Binding a polysaccharide deacetylase family protein, design by design

The binder covers a largely helical surface of its target, a polysaccharide deacetylase family protein from Paracoccaceae, where exposed aromatic side chains lie among arginines and aspartates. Every structure and outcome here is computed, and none is measured in a laboratory.

Target sequence: MSQVHRVQTVSECYSLSFDDGPDPNLTPRLLDHLRQFQARATFFVIGEKAIRHPDLIKCIVEQGHEIGNHSYSHPYMLKLSDGELLRQIDRTQYAVFDACGRWPTLFRAPHGRMKKHQRTMLEFNRQIKCCYWSLDPKDWRDQDAAIIASRIVGEVRRGDIVLTHDVLETSVNGVQDALQAIEASDLQSIPISELMQLGEVITEPEEGRSDFEPLSSISAGTSF

Starting minibinder, 64 residues: MNFIVYRSQEQPSAAFKKFRELWREYMEENGLSPSDAGGSEAYEKFLDEFLDKLYNSSSDFDFF

The predicted pose of the binder on its target:
Amino acid sequence: MSQVHRVQTVSECYSLSFDDGPDPNLTPRLLDHLRQFQARATFFVIGEKAIRHPDLIKCIVEQGHEIGNHSYSHPYMLKLSDGELLRQIDRTQYAVFDACGRWPTLFRAPHGRMKKHQRTMLEFNRQIKCCYWSLDPKDWRDQDAAIIASRIVGEVRRGDIVLTHDVLETSVNGVQDALQAIEASDLQSIPISELMQLGEVITEPEEGRSDFEPLSSISAGTSF
Amino acid sequence: MNFIVYRSQEQPSAAFKKFRELWREYMEENGLSPSDAGGSEAYEKFLDEFLDKLYNSSSDFDFF
Repeated sequence: MSQVHRVQTVSECYSLSFDDGPDPNLTPRLLDHLRQFQARATFFVIGEKAIRHPDLIKCIVEQGHEIGNHSYSHPYMLKLSDGELLRQIDRTQYAVFDACGRWPTLFRAPHGRMKKHQRTMLEFNRQIKCCYWSLDPKDWRDQDAAIIASRIVGEVRRGDIVLTHDVLETSVNGVQDALQAIEASDLQSIPISELMQLGEVITEPEEGRSDFEPLSSISAGTSF
Repeated sequence: MNFIVYRSQEQPSAAFKKFRELWREYMEENGLSPSDAGGSEAYEKFLDEFLDKLYNSSSDFDFF
């Protein structure tokens, strides 16, 4: 019953996920890309942004995507008291439910860091599971659409949960390019909660996965 | 002392229903509309104050 990293499944499904939104310019473009490829995803939204864009929250859900909770103001969870943590969660829960009529059941921590006690408290006191990932294309670090797309296409497999950010234009473009490249395959993106129904939820990270070389260290060319 | 708030994914809690009732009354009393840009700032402040009261006075909003 702890954190979600991936799902062990024989189904040809994975989950795209997007942190830090909604963004009034980029999120609508991403939604159009997802619809073009009949892909559905999970959006971990920041409560401050959700209250400013309730129609976009509603649109995400109406198009078949999942909303997750990404705190209210994106603080470091490690610095919060228990009360401050619950307030961060509940403010976002109320903002999202008010916009779209659904309570998020998944939480992803800002910076991907939480104490074990904090995860246990969310599960026990709010019935919210903490969600991580199994494939991180490093879109925050290496903001290049072609690089992001190649990392997703080269690594994604059934049961993966992919971490990206819909507040980065290179991520939105990179995801479009990845979806285009894998369109002929049977692999299909679905919301994380639906993926979790397809097999055993894996609660530990896979060592060494997504250890891509930083873009800044890649030479200008290779001579042979 | 925090009670379980989110009983089912699509059902409002009693506390949320009370929040919406009070927020609607607040908007009417202050001439706010749901789409007002000032309404977004007022909404955030009102939600903060509601949750503070909820956490400090469970008997008023403890419906489970």

At the start, the binder's first helix rests F16 and F19 on an aromatic patch formed by target Y94, F97 and W103. Its second helix sets L47 and L51 against target R91 and Y94, while its acidic E44, D48 and D52 pair with target arginines. The binder's N-terminal loop runs past target N125 and R126. All substitutions are in the binder.

Could you check whether F3Y gives the target a stronger partner than the starting design?

Result: No, the prediction is an equivalent partner. In the N-terminal loop, F3 only brushes target N125 and R126. Tyrosine keeps the ring, adds a hydroxyl and settles against target N125, with no evident benefit. The starting design remains the running best.

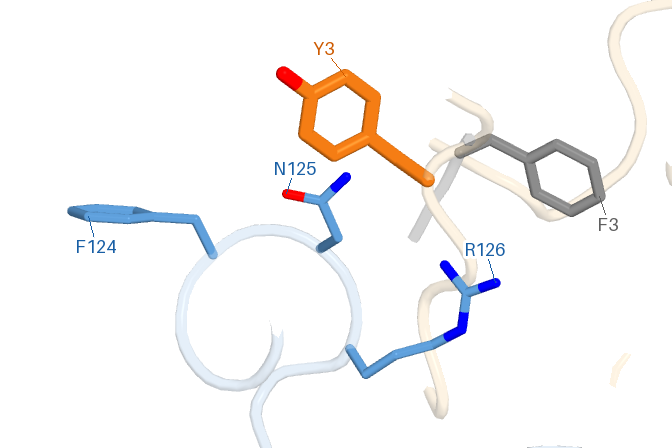
F3Y beside target F124, N125 and R126, with the old side chain gray, the new one orange and target residues blue. Here and below, any dashes link polar atoms that lie close in one sampled model; the text follows the consensus of the predictions, so the two can differ.

Can you tell me plainly whether N2P/I4V/P12G/E49K helps or harms binding?

Result: It harms predicted binding and is set aside. In the loop, P2 loses the faint contacts of N2, and V4 stays marginal. On the first helix, P12 lies against target F97, whereas G12 only grazes target W103. Position 49, on the second helix, has no lasting contact either way. Binder Q9 also loses its hydrogen bonds to target R102 and W103. Poorer seating of the first helix may be responsible, but no single substitution can be blamed.

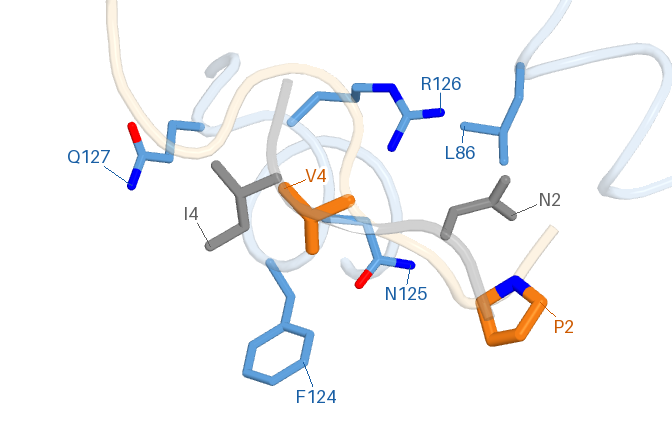
I4V and N2P with target L86, F124, N125, R126 and Q127.

Would F19V tighten or loosen the grip on the target?

Result: Neither, according to the prediction, so F19 stays. Valine on the first helix no longer reaches target Y94, and binder Q9 loses its hydrogen bonds. Meanwhile binder Y6, P34 and S40 pick up contacts with target Y94, P54 and I51, respectively, which may offset the losses.

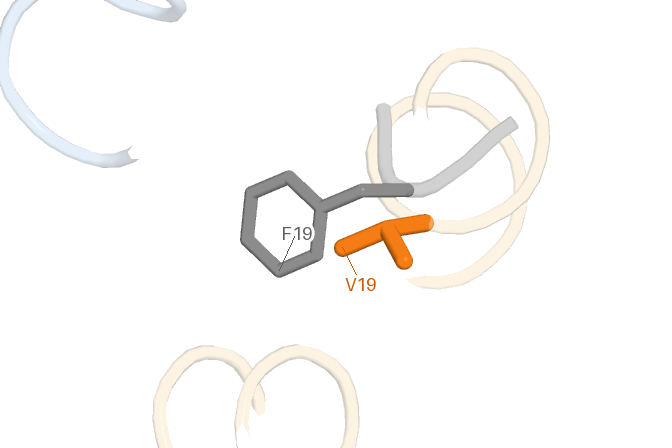
F19V, with the old binder laid onto the new pose and no target residue near enough to draw.

Can I order Q9L without worrying about losing binding?

Result: Yes, predicted binding holds steady, although the pose shifts. Early in the first helix, Q9 hydrogen-bonds to target R102 and W103. Leucine has no polar side-chain group, and instead lies against target R126 while its backbone pairs with that of target N125. One arrangement seems to replace another of similar value, and Q9 is kept.

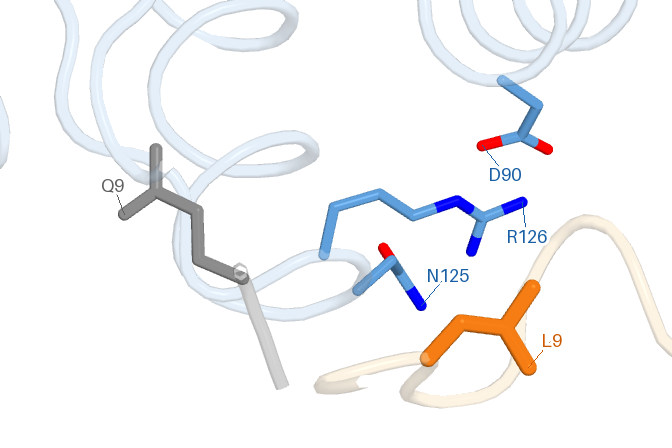
Q9L with target D90, N125 and R126, the old binder laid onto the new pose.

Could S40I give the binder a tighter hold on the target?

Result: Yes, the modelled hold is tighter. On the second helix, the small, polar S40 hardly reaches target I51. Isoleucine fits against both target I51 and R52, probably burying nonpolar surface, since even arginine offers a hydrocarbon stem. The gain comes despite binder E44 losing its salt bridge to target R91. S40I joins the running best.

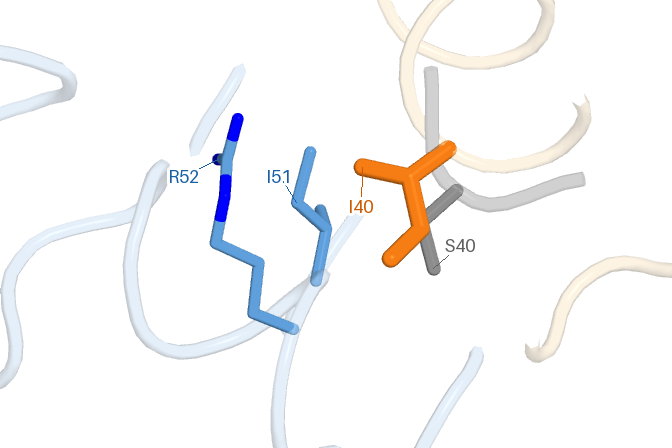
S40I with target I51 and R52.

Is R7K likely to make the binder stickier toward the target?

Result: No, predicted binding is about unchanged. Loop residue R7 skims target Q127, and lysine rests against it more steadily. Both side chains are long and positively charged, which may be why the exchange matters little. R7 stays.

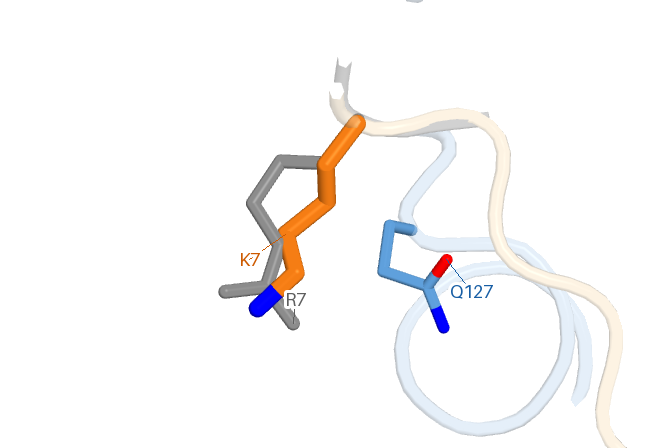
R7K with target Q127.

Does I4V give the target a stronger partner than the running best?

Result: No, it is computed to be equivalent and is not kept. In the running best, loop residue I4 touches target R126 and shares a backbone hydrogen bond with target N125. The smaller valine still touches target R126 and makes a backbone hydrogen bond there instead. Either branched side chain seems adequate.

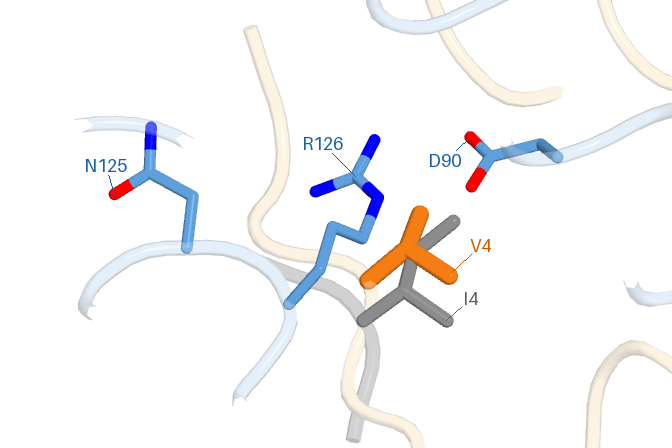
I4V with target D90, N125 and R126.

Plainly put, does Q11M help or harm binding?

Result: It harms predicted binding greatly, so Q11 stays. On the first helix, Q11 has a backbone hydrogen bond to target W103, while methionine simply leans on that residue. The binder's loop also loses contacts from N2, F3 and I4 to target N125 and R126. The new nonpolar contact may come at the price of unseating the loop.

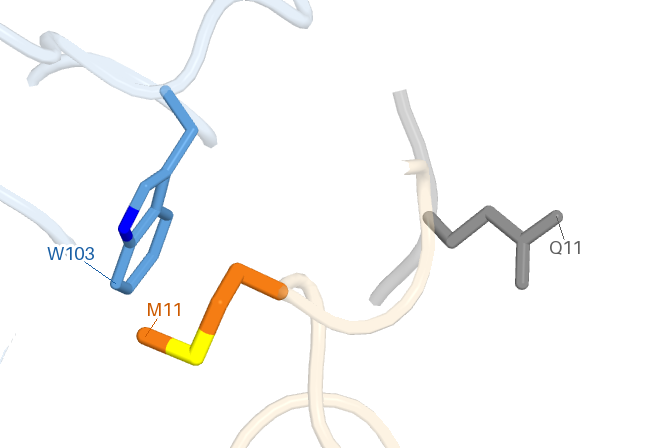
Q11M with target W103, the old binder laid onto the new pose.

Would F3Y, now alongside I40, tighten or loosen the grip?

Result: Likely neither, as the modelled grip is similar. F3 already rests on target N125, and tyrosine keeps that contact while adding packing and a hydrogen bond with target Q127. A surface hydrogen bond competes with water, which could explain the lack of gain. The running best is unchanged.

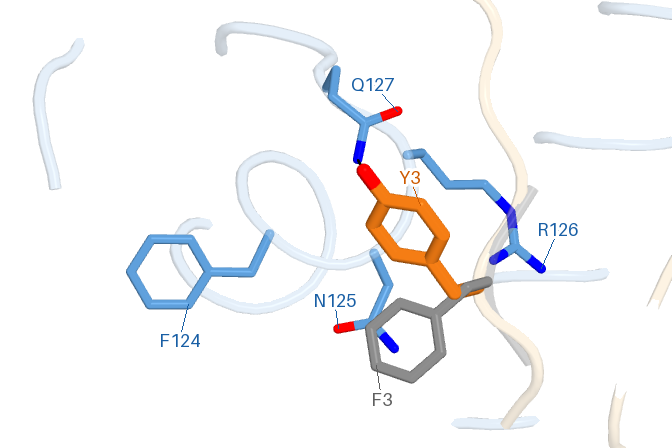
F3Y with target F124, N125, R126 and Q127.

Can I order F3Y/P12G/S13Q/A37P without fear of losing binding?

Result: Yes, binding is predicted to improve. On the first helix, G12 gives up the proline's contact with target F97, but Q13 reaches target F97 and W103, where serine made only glancing contact with the aromatic patch. The N-terminal loop rearranges: position 3 moves from target N125 to target L86, and binder Y6 takes over from I4 in pairing with the backbone of target N125. Loop position 37 has no steady contact before or after. All four substitutions are carried forward, and the credit belongs to the set.

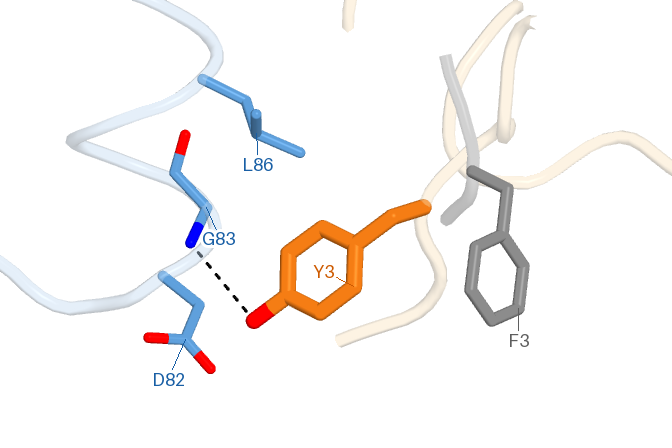
F3Y with target D82, G83 and L86, the old binder laid onto the new pose.

Could V5A/Y6L/I40Q/F50D give the binder a tighter hold?

Result: No, the predicted hold is far looser, and the design is dropped. In the running best, loop residues V5 and Y6 lie along target N125 to Q127, I40 covers target I51 and R52, and F50 on the second helix meets target Y94. The new binder cannot be placed reliably, so its contacts are unknown. Shrinking two side chains and making two nonpolar ones polar or charged plausibly removes too much packing, though their effects cannot be separated.

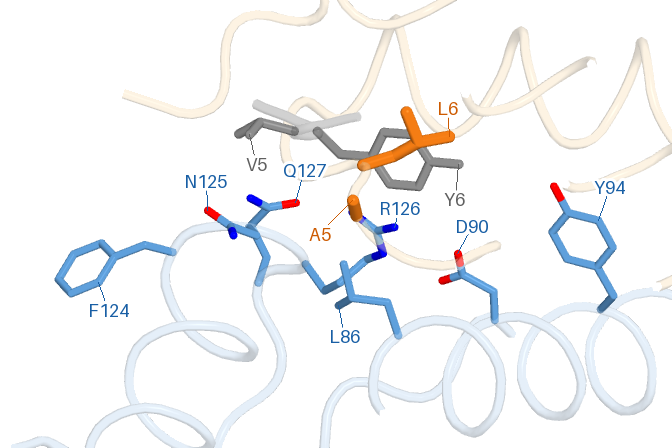
Y6L and V5A laid onto the earlier design's pose, with target L86, D90, Y94 and F124 through Q127.

Is E44F likely to make the binder stickier?

Result: No, it is expected to be far less sticky, so E44 stays. On the second helix, E44 hydrogen-bonds to target Y72 and, in the running best, again forms a salt bridge with target R91. Phenylalanine still touches target I51 and Y72 but can make neither polar interaction, and binder I40 loses contact with target I51. This spot appears to need the carboxylate more than extra bulk.

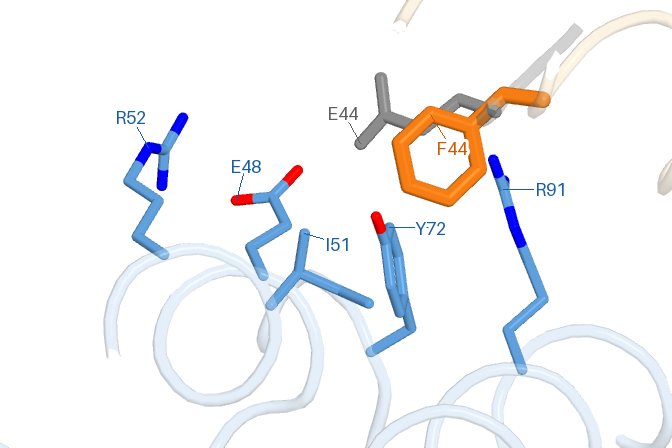
E44F with target E48, I51, R52, Y72 and R91.

If you have time, could you check whether V5T/R7E/E44M/L47E makes a stronger partner than the running best?

Result: No, it makes a much weaker one in the prediction and is discarded. In the loop, T5 adds a hydrogen bond to target N125, and position 7 stays peripheral. M44 touches target Y72 but loses the hydrogen bond to it and the salt bridge to target R91. Nearby, E47 keeps the leucine's contacts with target R91 and Y94 and forms its own salt bridge to that arginine. Losing E44 is a plausible cause, given E44F, but a charge in place of L47 could also cost.

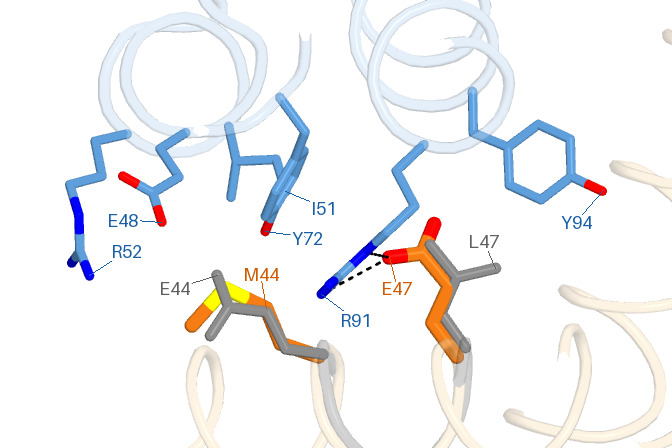
E44M and L47E with target E48, I51, R52, Y72, R91 and Y94.

Will you tell me plainly whether Q13K helps or harms binding?

Result: Neither, really, as modelled. On the first helix, lysine lies against target F97 and W103 just as glutamine does. Both offer methylene groups to these rings, so reach may matter more than the group at the tip. Q13 is retained.

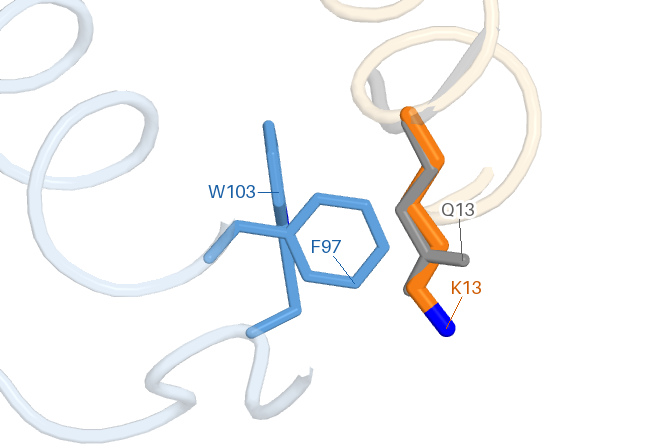
Q13K with target F97 and W103.

Would L54A tighten or loosen the grip on the target?

Result: It is predicted to tighten it. On the second helix, L54 only grazes target Y94, and alanine has no lasting contact. Elsewhere, binder Y3 gains a backbone hydrogen bond to target R126, binder I4 replaces it against target L86, and binder F50 leaves target Y94. The smaller side chain may let the binder settle differently, but the contacts do not clearly explain the gain. L54A joins the running best.

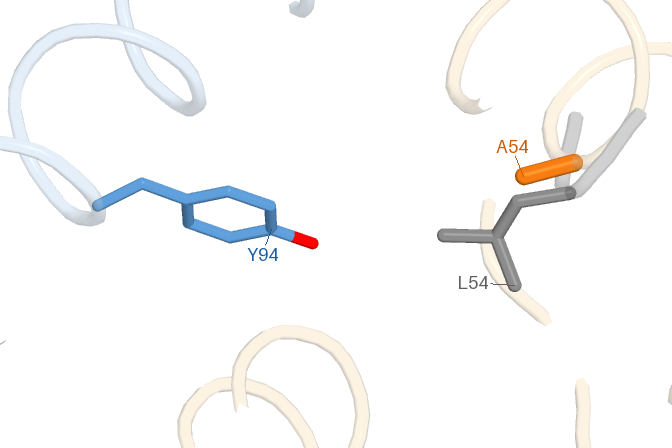
L54A with target Y94.

Can I order E25K without worrying about losing binding?

Result: Yes, computed binding holds steady. Position 25 on the first helix makes no persistent target contact as glutamate or lysine, which probably explains why reversing its charge does so little. E25 stays.

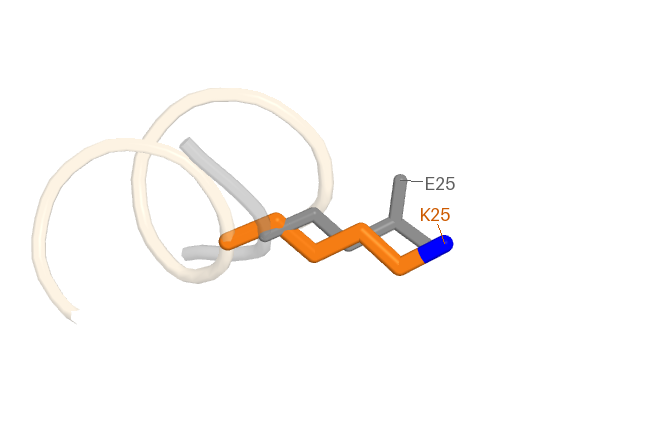
E25K, with no target residue near enough to draw.

Could F16Y give the binder a tighter hold on the target?

Result: No, the predicted hold stays similar. On the first helix, F16 nests against target Y94, F97 and D98. Tyrosine keeps those contacts, reaches target W103 and hydrogen-bonds to target D98. The shared ring probably does most of the work, and the new bond may only repay the cost of stripping water from the hydroxyl. F16 is kept.

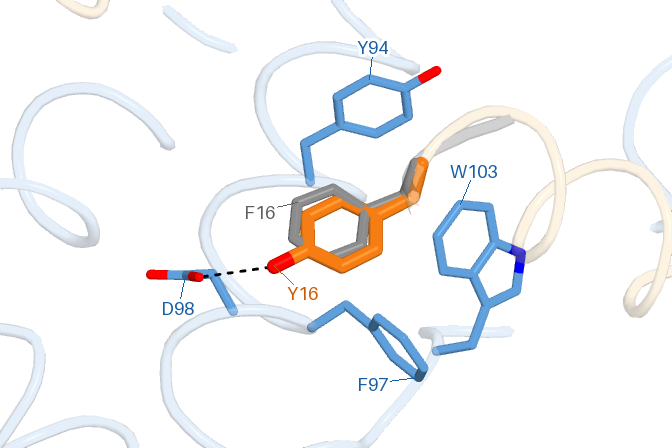
F16Y with target Y94, F97, D98 and W103.

The best design overall carries F3Y/P12G/S13Q/A37P/S40I/L54A. It is predicted to bind far better than the start, and its interface is modelled with confidence.

Final sequence: MNYIVYRSQEQGQAAFKKFRELWREYMEENGLSPSDPGGIEAYEKFLDEFLDKAYNSSSDFDFF

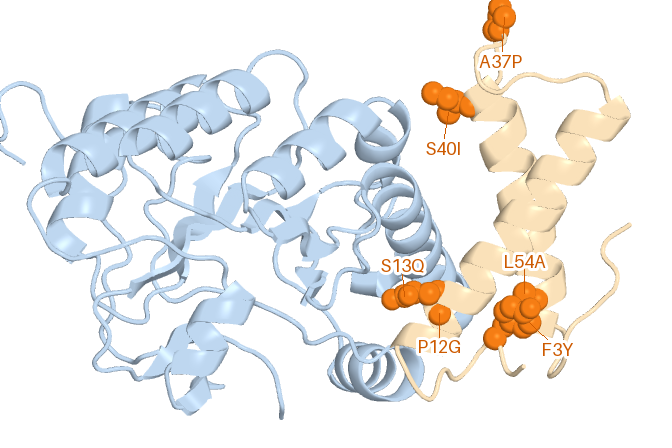
The whole final complex, with the target pale blue, the binder pale orange and side chains that differ from the start as orange spheres.

What does this target want from a binder? On the second helix, the predictions favor a nonpolar side chain at position 40 against target I51 and R52. They favor glutamate at 44, hydrogen-bonded to target Y72 and paired with a target arginine, R52 in the final design. Further along, binder L47 and L51 pack around target R91, binder D48 and D52 pair with target R87, and binder Y55 hydrogen-bonds to target D90, although none of these is tested alone. At binder position 54, alanine is favored over leucine.

On the first helix, the favored arrangement has an aromatic ring at 16 and a long side chain at 13, glutamine or lysine, over target Y94, F97 and W103. The N-terminal loop holds target N125 to Q127 largely through backbone hydrogen bonds and tolerates conservative substitutions at 3, 4 and 7.

The predictions argue against a nonpolar replacement for binder E44, methionine at 11, and stripping several packing side chains at once. They also give no reason to count on an added hydrogen bond alone to strengthen binding.